# Interface mutations in a minibinder against V-type ATP synthase subunit F

The starting design is an 80-residue minibinder that lays two helices across a largely hydrophobic surface of V-type ATP synthase subunit F from the Terrabacteria group.

Target sequence: MYRLGIITDSESATGFRLAGADVREAATPQEALEHLRSFVTLDYGLVAINEALLEGTGEERTRMLRDRDLPIIVPFPATQAVIESGEVYIARLVKEHIGFYVKLR

Starting binder: SEELRELERKLERIKEENAEALDEVRRIGRKIIETLLNSRRSSSEEKEEKMEFIRKNLNKIKSILGRAYDAAPEYLEILQ

Predicted structure:
């Protein structure tokens, strides 16, 4: 069974938690990175992260996941304004997941 | 009071809708993970199809979570 973890800001965390999600609060990208490390250690399958909390941590996230197939990281938009760039963003996410998987072979 | 009961019903409805949305995210996520793990033994052509499947379903998850994120302030207003 694959578990879903959510990493997001404190304002939205309560709503996700009340809906039954496994939520960790972060105010900064560094805090989000530490929560991601925890979910990785606990063998979570999917981790959804508020995209604003991913700024500047790409290299460290790549190192953290180098020898692993899971979790799959899903950034989600904090605002509707991100939707217009979403097609490019989603293409990058798929490429990263497939490329990461191939690299781990 | 009746006003309080109305707010309580509204809160419960929002909780149920978001719980259903999160269950859908879990179901879609399971499909993505199974597809990713099964792609190890796939031909180049099968990998292309699996990449497209994964991309489409990641878009669904992103959309569902974006809507749930937008609804979170309503929870806080109701609880206050």
């Amino acid at each position: 069974m694959y578990r879903l973890g959510i990493i997001t800001d404190s304002e939205s965390a309560t709503g996700f938690r009340l809906a039954g999600a496994d939520v960790r609060e972060a105010a900064t990208p560094q805090e989000a990175l530490e929560h991601l490390r925890s979910f990785v250690t606990l063998d979570y399958g999917l981790v959804a992260i508020n995209e604003a909390l991913l700024e500047g941590t790409g290299e460290e996230r790549t190192r953290m996941l180098r020898d692993r197939d899971l979790p799959i990281i899903v950034p989600f938009p904090a605002t509707q304004a991100v939707i217009e760039s979403g097609e490019v963003y989603i293409a990058r996410l798929v490429k990263e997941h497939i490329g990461f998987y191939v690299k781990l072979r | 009071s009746e006003e309080l009961r109305e707010l309580e019903r509204k809160l419960e409805r929002i909780k149920e809708e978001n719980a259903e949305a999160l269950d859908e995210v879990r179901r879609i996520g399971r499909k993505i993970i199974e597809t990713l793990l099964n792609s190890r033994r796939s031909s180049s052509e099968e990998k292309e199809e699996k990449m497209e499947f994964i991309r489409k379903n990641l878009n669904k998850i992103k959309s569902i979570l974006g809507r749930a994120y937008d609804a979170a302030p309503e929870y806080l207003e109701i609880l206050q």

On binder helix 1, L22, V25, I33 and L36 cover target residues including F16, L4, L70 and I72, while binder R40 forms a salt bridge with target D69. On helix 2, L65 meets target F76, and binder Y69 sits among target S12, F16, F76 and A78, hydrogen-bonding to target D9.

Each variant mutates the best binder so far, the incumbent, and is compared with it. All structures, gains, losses and ties are computed estimates rather than measurements.

## 1. G29V and M51F

The G29V/M51F variant greatly underperforms the starting design in silico. Originally, binder G29 grazes target L46 and binder M51 contacts target V94 and I98; the variant has no reliable placement. Added bulk may crowd the interface, but neither mutation is isolated.

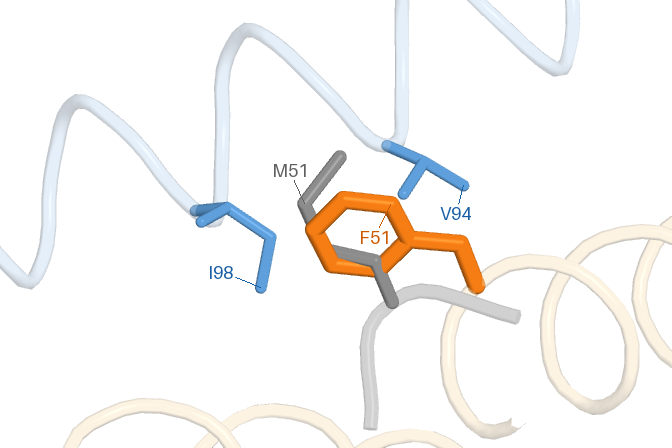
M51F near target V94 and I98, with the old side chain gray, the new one orange and target residues blue. These views use one predicted model apiece and draw its polar contacts as dashes; a bond that most other predictions lack is treated as absent in the text.

## 2. S39D and L65F

Together, S39D and L65F underperform by a wide margin in silico. Binder position 39 loses marginal contact with target Y101, while the phenylalanine reaches target I6, F16 and A48 as well as F76. The binder shifts and loses its hydrogen bond to target D9, so the larger ring may gain contacts at the expense of overall fit.

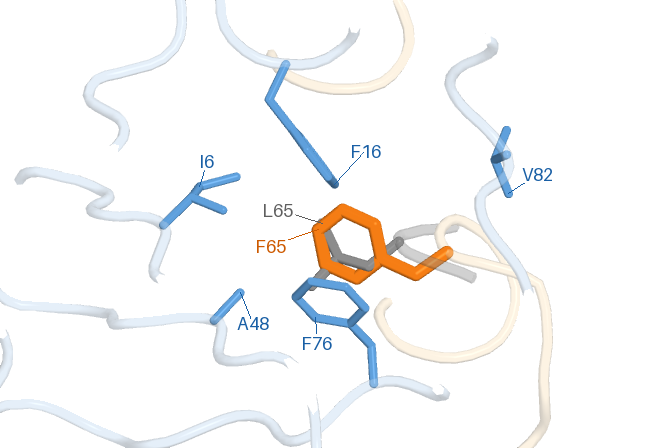
L65F with target I6, F16, A48 and F76, the old binder overlaid on the new pose.

## 3. I61F and G66V

With I61F and G66V, the binder underperforms in silico. Its position 61 loses light contact with target L46 and V74, and its position 66 brushes target Q80 instead of P77. The pose moves, separating binder Y69 from target F16, possibly to accommodate the larger side chains.

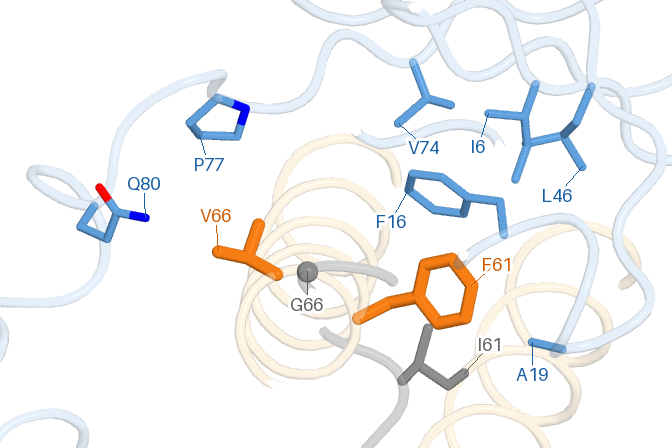
I61F and G66V with target residues including L46, V74, P77 and Q80.

## 4. L65R and Y69H

Combining L65R with Y69H yields a variant that strongly underperforms in silico. Both original side chains rest against target F76, and no dependable binding mode remains after their replacement. Placing arginine's charge on a hydrophobic patch is a plausible cause, though the pair cannot establish it.

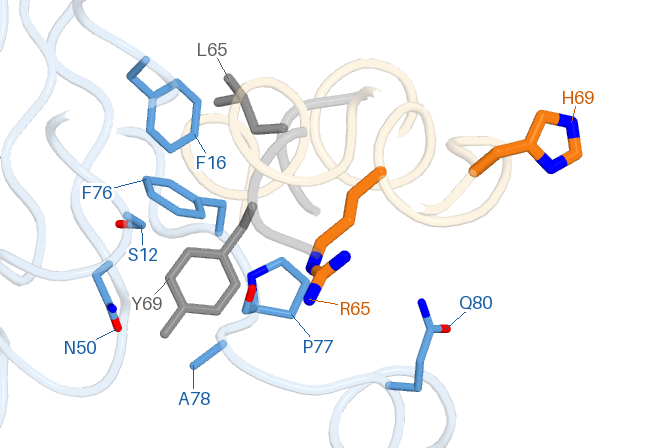
L65R and Y69H superimposed on the earlier pose, near target S12, F16, F76 and A78.

## 5. L36A and L65V

In silico, L36A with L65V heavily underperforms the incumbent. The original leucines contact target I72 and F76, respectively, whereas the variant's position is uncertain. Shortening both probably removes hydrophobic support from the two helices.

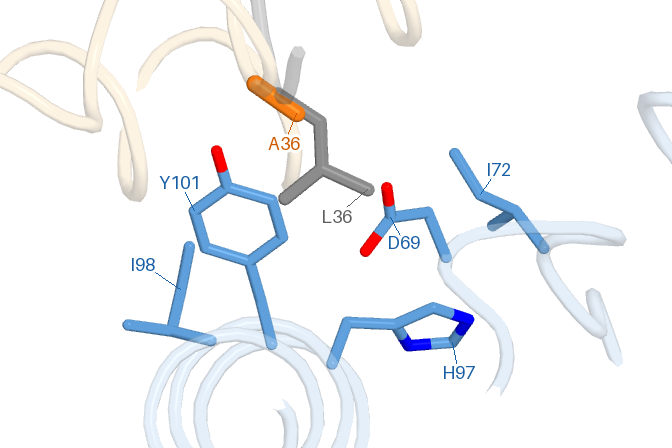
L36A superimposed on the earlier pose, near target D69, I72 and Y101.

## 6. V25L and R30L

V25L plus R30L underperforms sharply in silico. In the incumbent, binder V25 meets target L4 and binder R30 lies against target Y2. The variant gives no convincing complex, so extra hydrophobicity does not by itself improve the modelled fit.

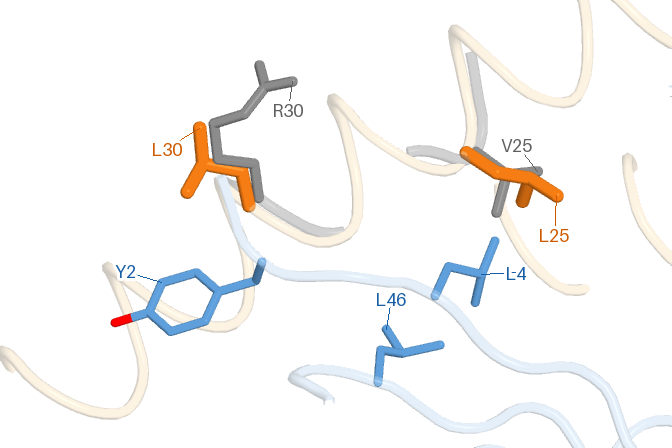
V25L and R30L with target Y2, L4 and L46.

## 7. A19K and R40K

The A19K/R40K variant outperforms the starting design in silico and becomes the incumbent, carrying both mutations forward. Binder K40 keeps the salt bridge to target D69 but drops the contacts with target Y101. Binder K19, like the alanine, only skims target A19, and binder K62 gains contact with target P75. These changes do not clearly explain the gain or assign it to either mutation.

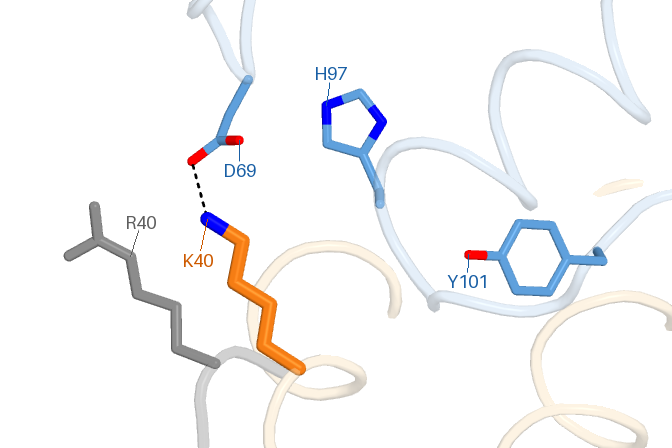
R40K with target D69, H97 and Y101.

## 8. K47R and Y69E

K47R paired with Y69E greatly underperforms the new incumbent in silico. Binder K47 has no persistent target partner, whereas binder Y69 engages target D9, S12, F76, A78 and T79. The variant cannot be placed reliably. Losing the ring and putting a carboxylate near target D9 is the likelier explanation.

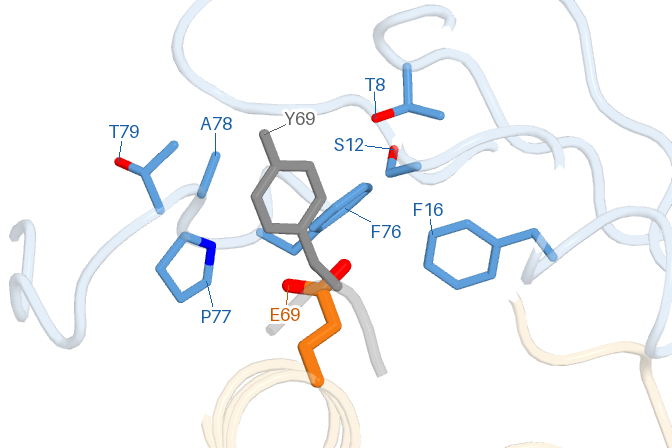
Y69E superimposed on the earlier pose, near target S12, F76, A78 and T79.

## 9. L36K

L36K roughly matches the incumbent in silico and is not retained. The lysine preserves leucine's contact with target I72 and also reaches target D69, hydrogen-bonding to its backbone. Its long aliphatic stem apparently substitutes for leucine.

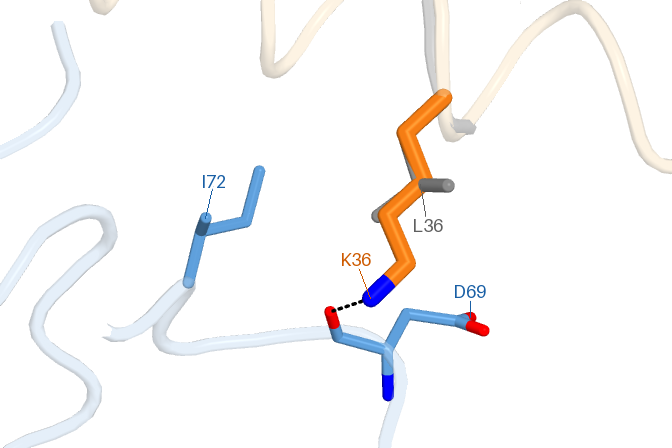
L36K with target D69 and I72, the old binder overlaid on the new pose.

## 10. Y69H and Y75A

The variant carrying Y69H and Y75A performs about level in silico, leaving the incumbent in place. Histidine keeps contact with target S12, F76 and A78, and hydrogen-bonds to the A78 backbone instead of to target D9. Binder A75 loses target G15 and only grazes target L18. Elsewhere, a hydrogen bond to the target backbone appears at G15 and another disappears at G20. A smaller polar ring thus seems acceptable, pointing toward L65R as the main liability in variant 4.

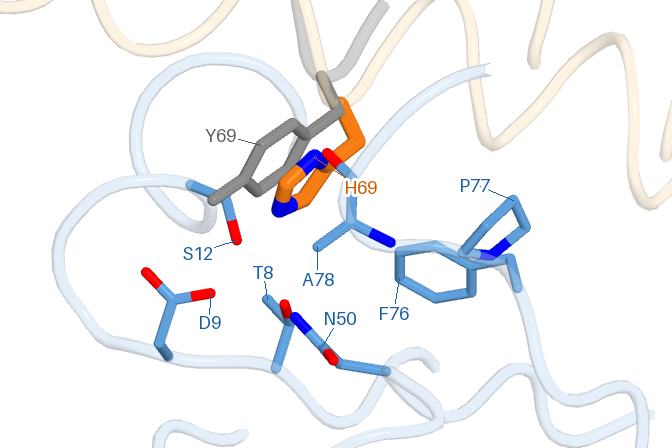
Y69H with target residues including D9, S12, F76 and A78.

## 11. I33A

On its own, I33A underperforms severely in silico. The isoleucine spans target Y2, G45 and L70, and with alanine no credible binding arrangement emerges. This branched hydrophobic side chain appears to anchor helix 1.

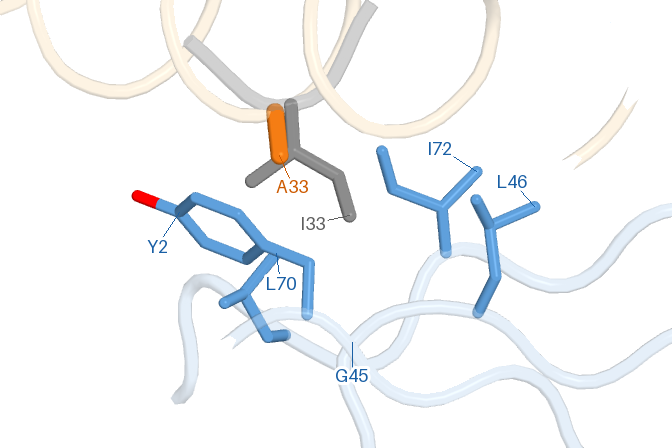
I33A with target Y2, G45, L46, L70 and I72.

## 12. S39T and A72S

S39T and A72S jointly underperform in silico. Binder position 39 makes no lasting target contact in either form, while the serine at binder position 72 loses alanine's contact with target S12. A hydroxyl may suit this close approach poorly, although threonine's weak helix preference could also contribute.

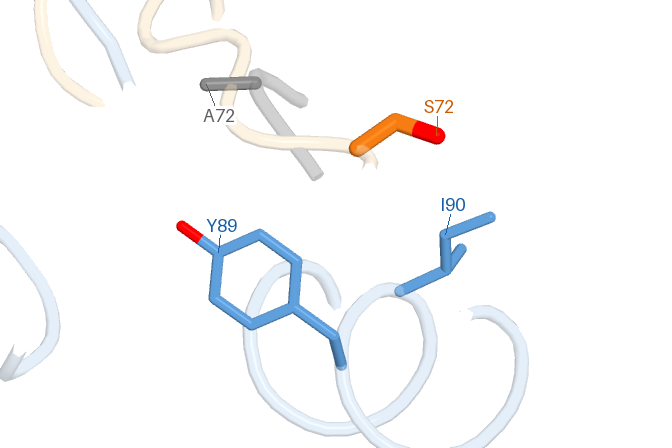
A72S with target Y89 and I90, the old binder overlaid on the new pose.

## 13. L37H and L65V

Introducing L37H and L65V makes the binder underperform in silico. Histidine retains little of leucine's contact with target D69, while valine keeps target F76 and adds target F16 and A48. Binder R55 also gains a salt bridge with target E87. These added contacts leave the decline without a clear explanation.

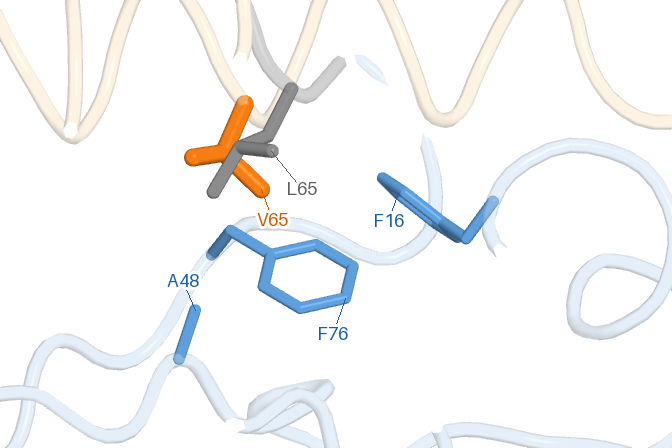
L65V with target F16, A48 and F76.

## 14. K40Q and M51Y

The K40Q/M51Y combination substantially underperforms in silico. Glutamine replaces the salt bridge to target D69 with a hydrogen bond, and binder position 51 has no stable target contact before or after. Lost charge pairing may underlie this large drop, though the tyrosine cannot be excluded.

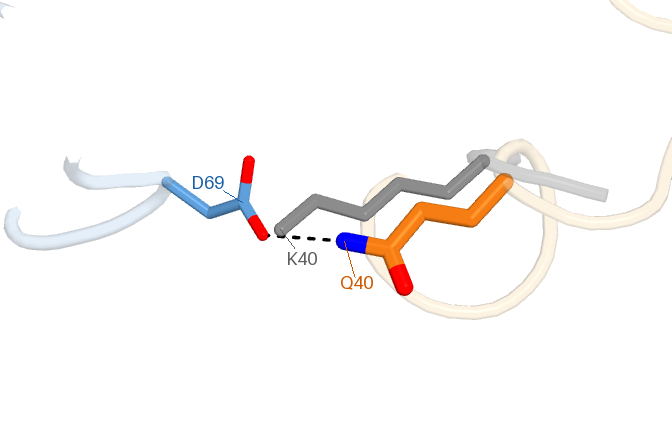
K40Q with target D69, the old binder overlaid on the new pose.

## 15. L36A

Alone, L36A underperforms the incumbent by a large margin in silico. Alanine no longer reaches target I72. Since lysine is tolerated here, the position seems to need enough aliphatic length to cover that residue. The same truncation may help explain variant 5.

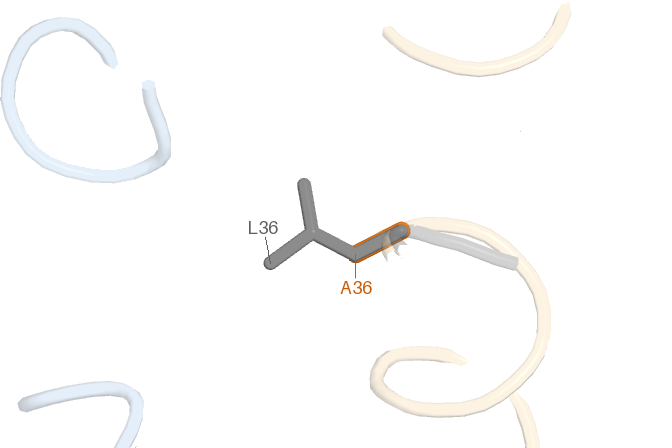
L36A, the old binder overlaid on the new pose, with no target residue near enough to show.

## 16. P73L

P73L greatly outperforms the incumbent in silico and is retained. Proline has no consistent target partner, whereas leucine lies against target E11, S12 and Q80. Binder K15, R30 and A72 gain contacts with target L18, Y2 and G15, respectively, while binder Y75 leaves target G15. Leucine probably covers the nonpolar portions of its polar neighbors, and restoring a backbone NH may also steady helix 2.

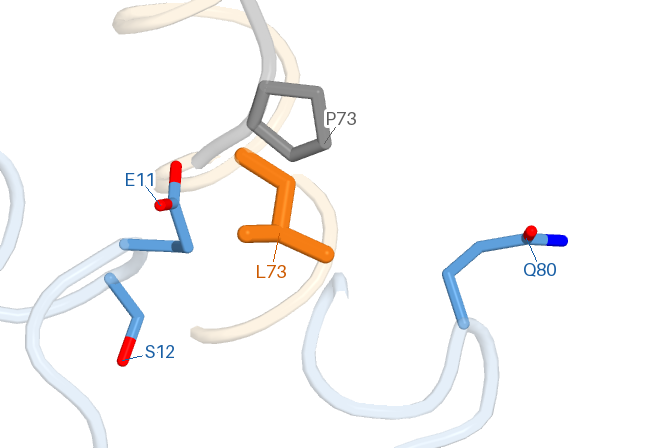
P73L with target E11, S12 and Q80.

## Final design and target preferences

The best design carries A19K, R40K and P73L. It far outperforms the start in silico, and its interface is predicted with confidence.

Final binder: SEELRELERKLERIKEENKEALDEVRRIGRKIIETLLNSKRSSSEEKEEKMEFIRKNLNKIKSILGRAYDAALEYLEILQ

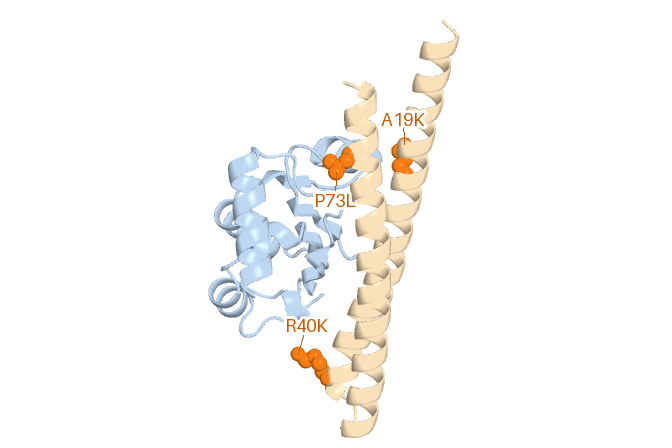
The final complex, with the target pale blue, the binder pale orange and the A19K, R40K and P73L side chains as orange spheres.

On binder helix 1, the predictions favor a bulky hydrophobic residue at 33 against target Y2, G45 and L70, and a long side chain at 36 against target I72. On helix 2, they favor leucine over proline at 73, beside target E11, S12 and Q80. Single mutations support all three preferences.

Paired mutations more tentatively favor a positive charge at binder position 40 opposite target D69, leucine at binder 65 against target F76, a hydrogen-bonding ring at binder 69, and alanine at binder 72. Within the binder, the predictions argue against alanine at 33 or 36 and, less certainly, against arginine at 65, glutamate at 69, and extra bulk at 25, 29, 61 or 65.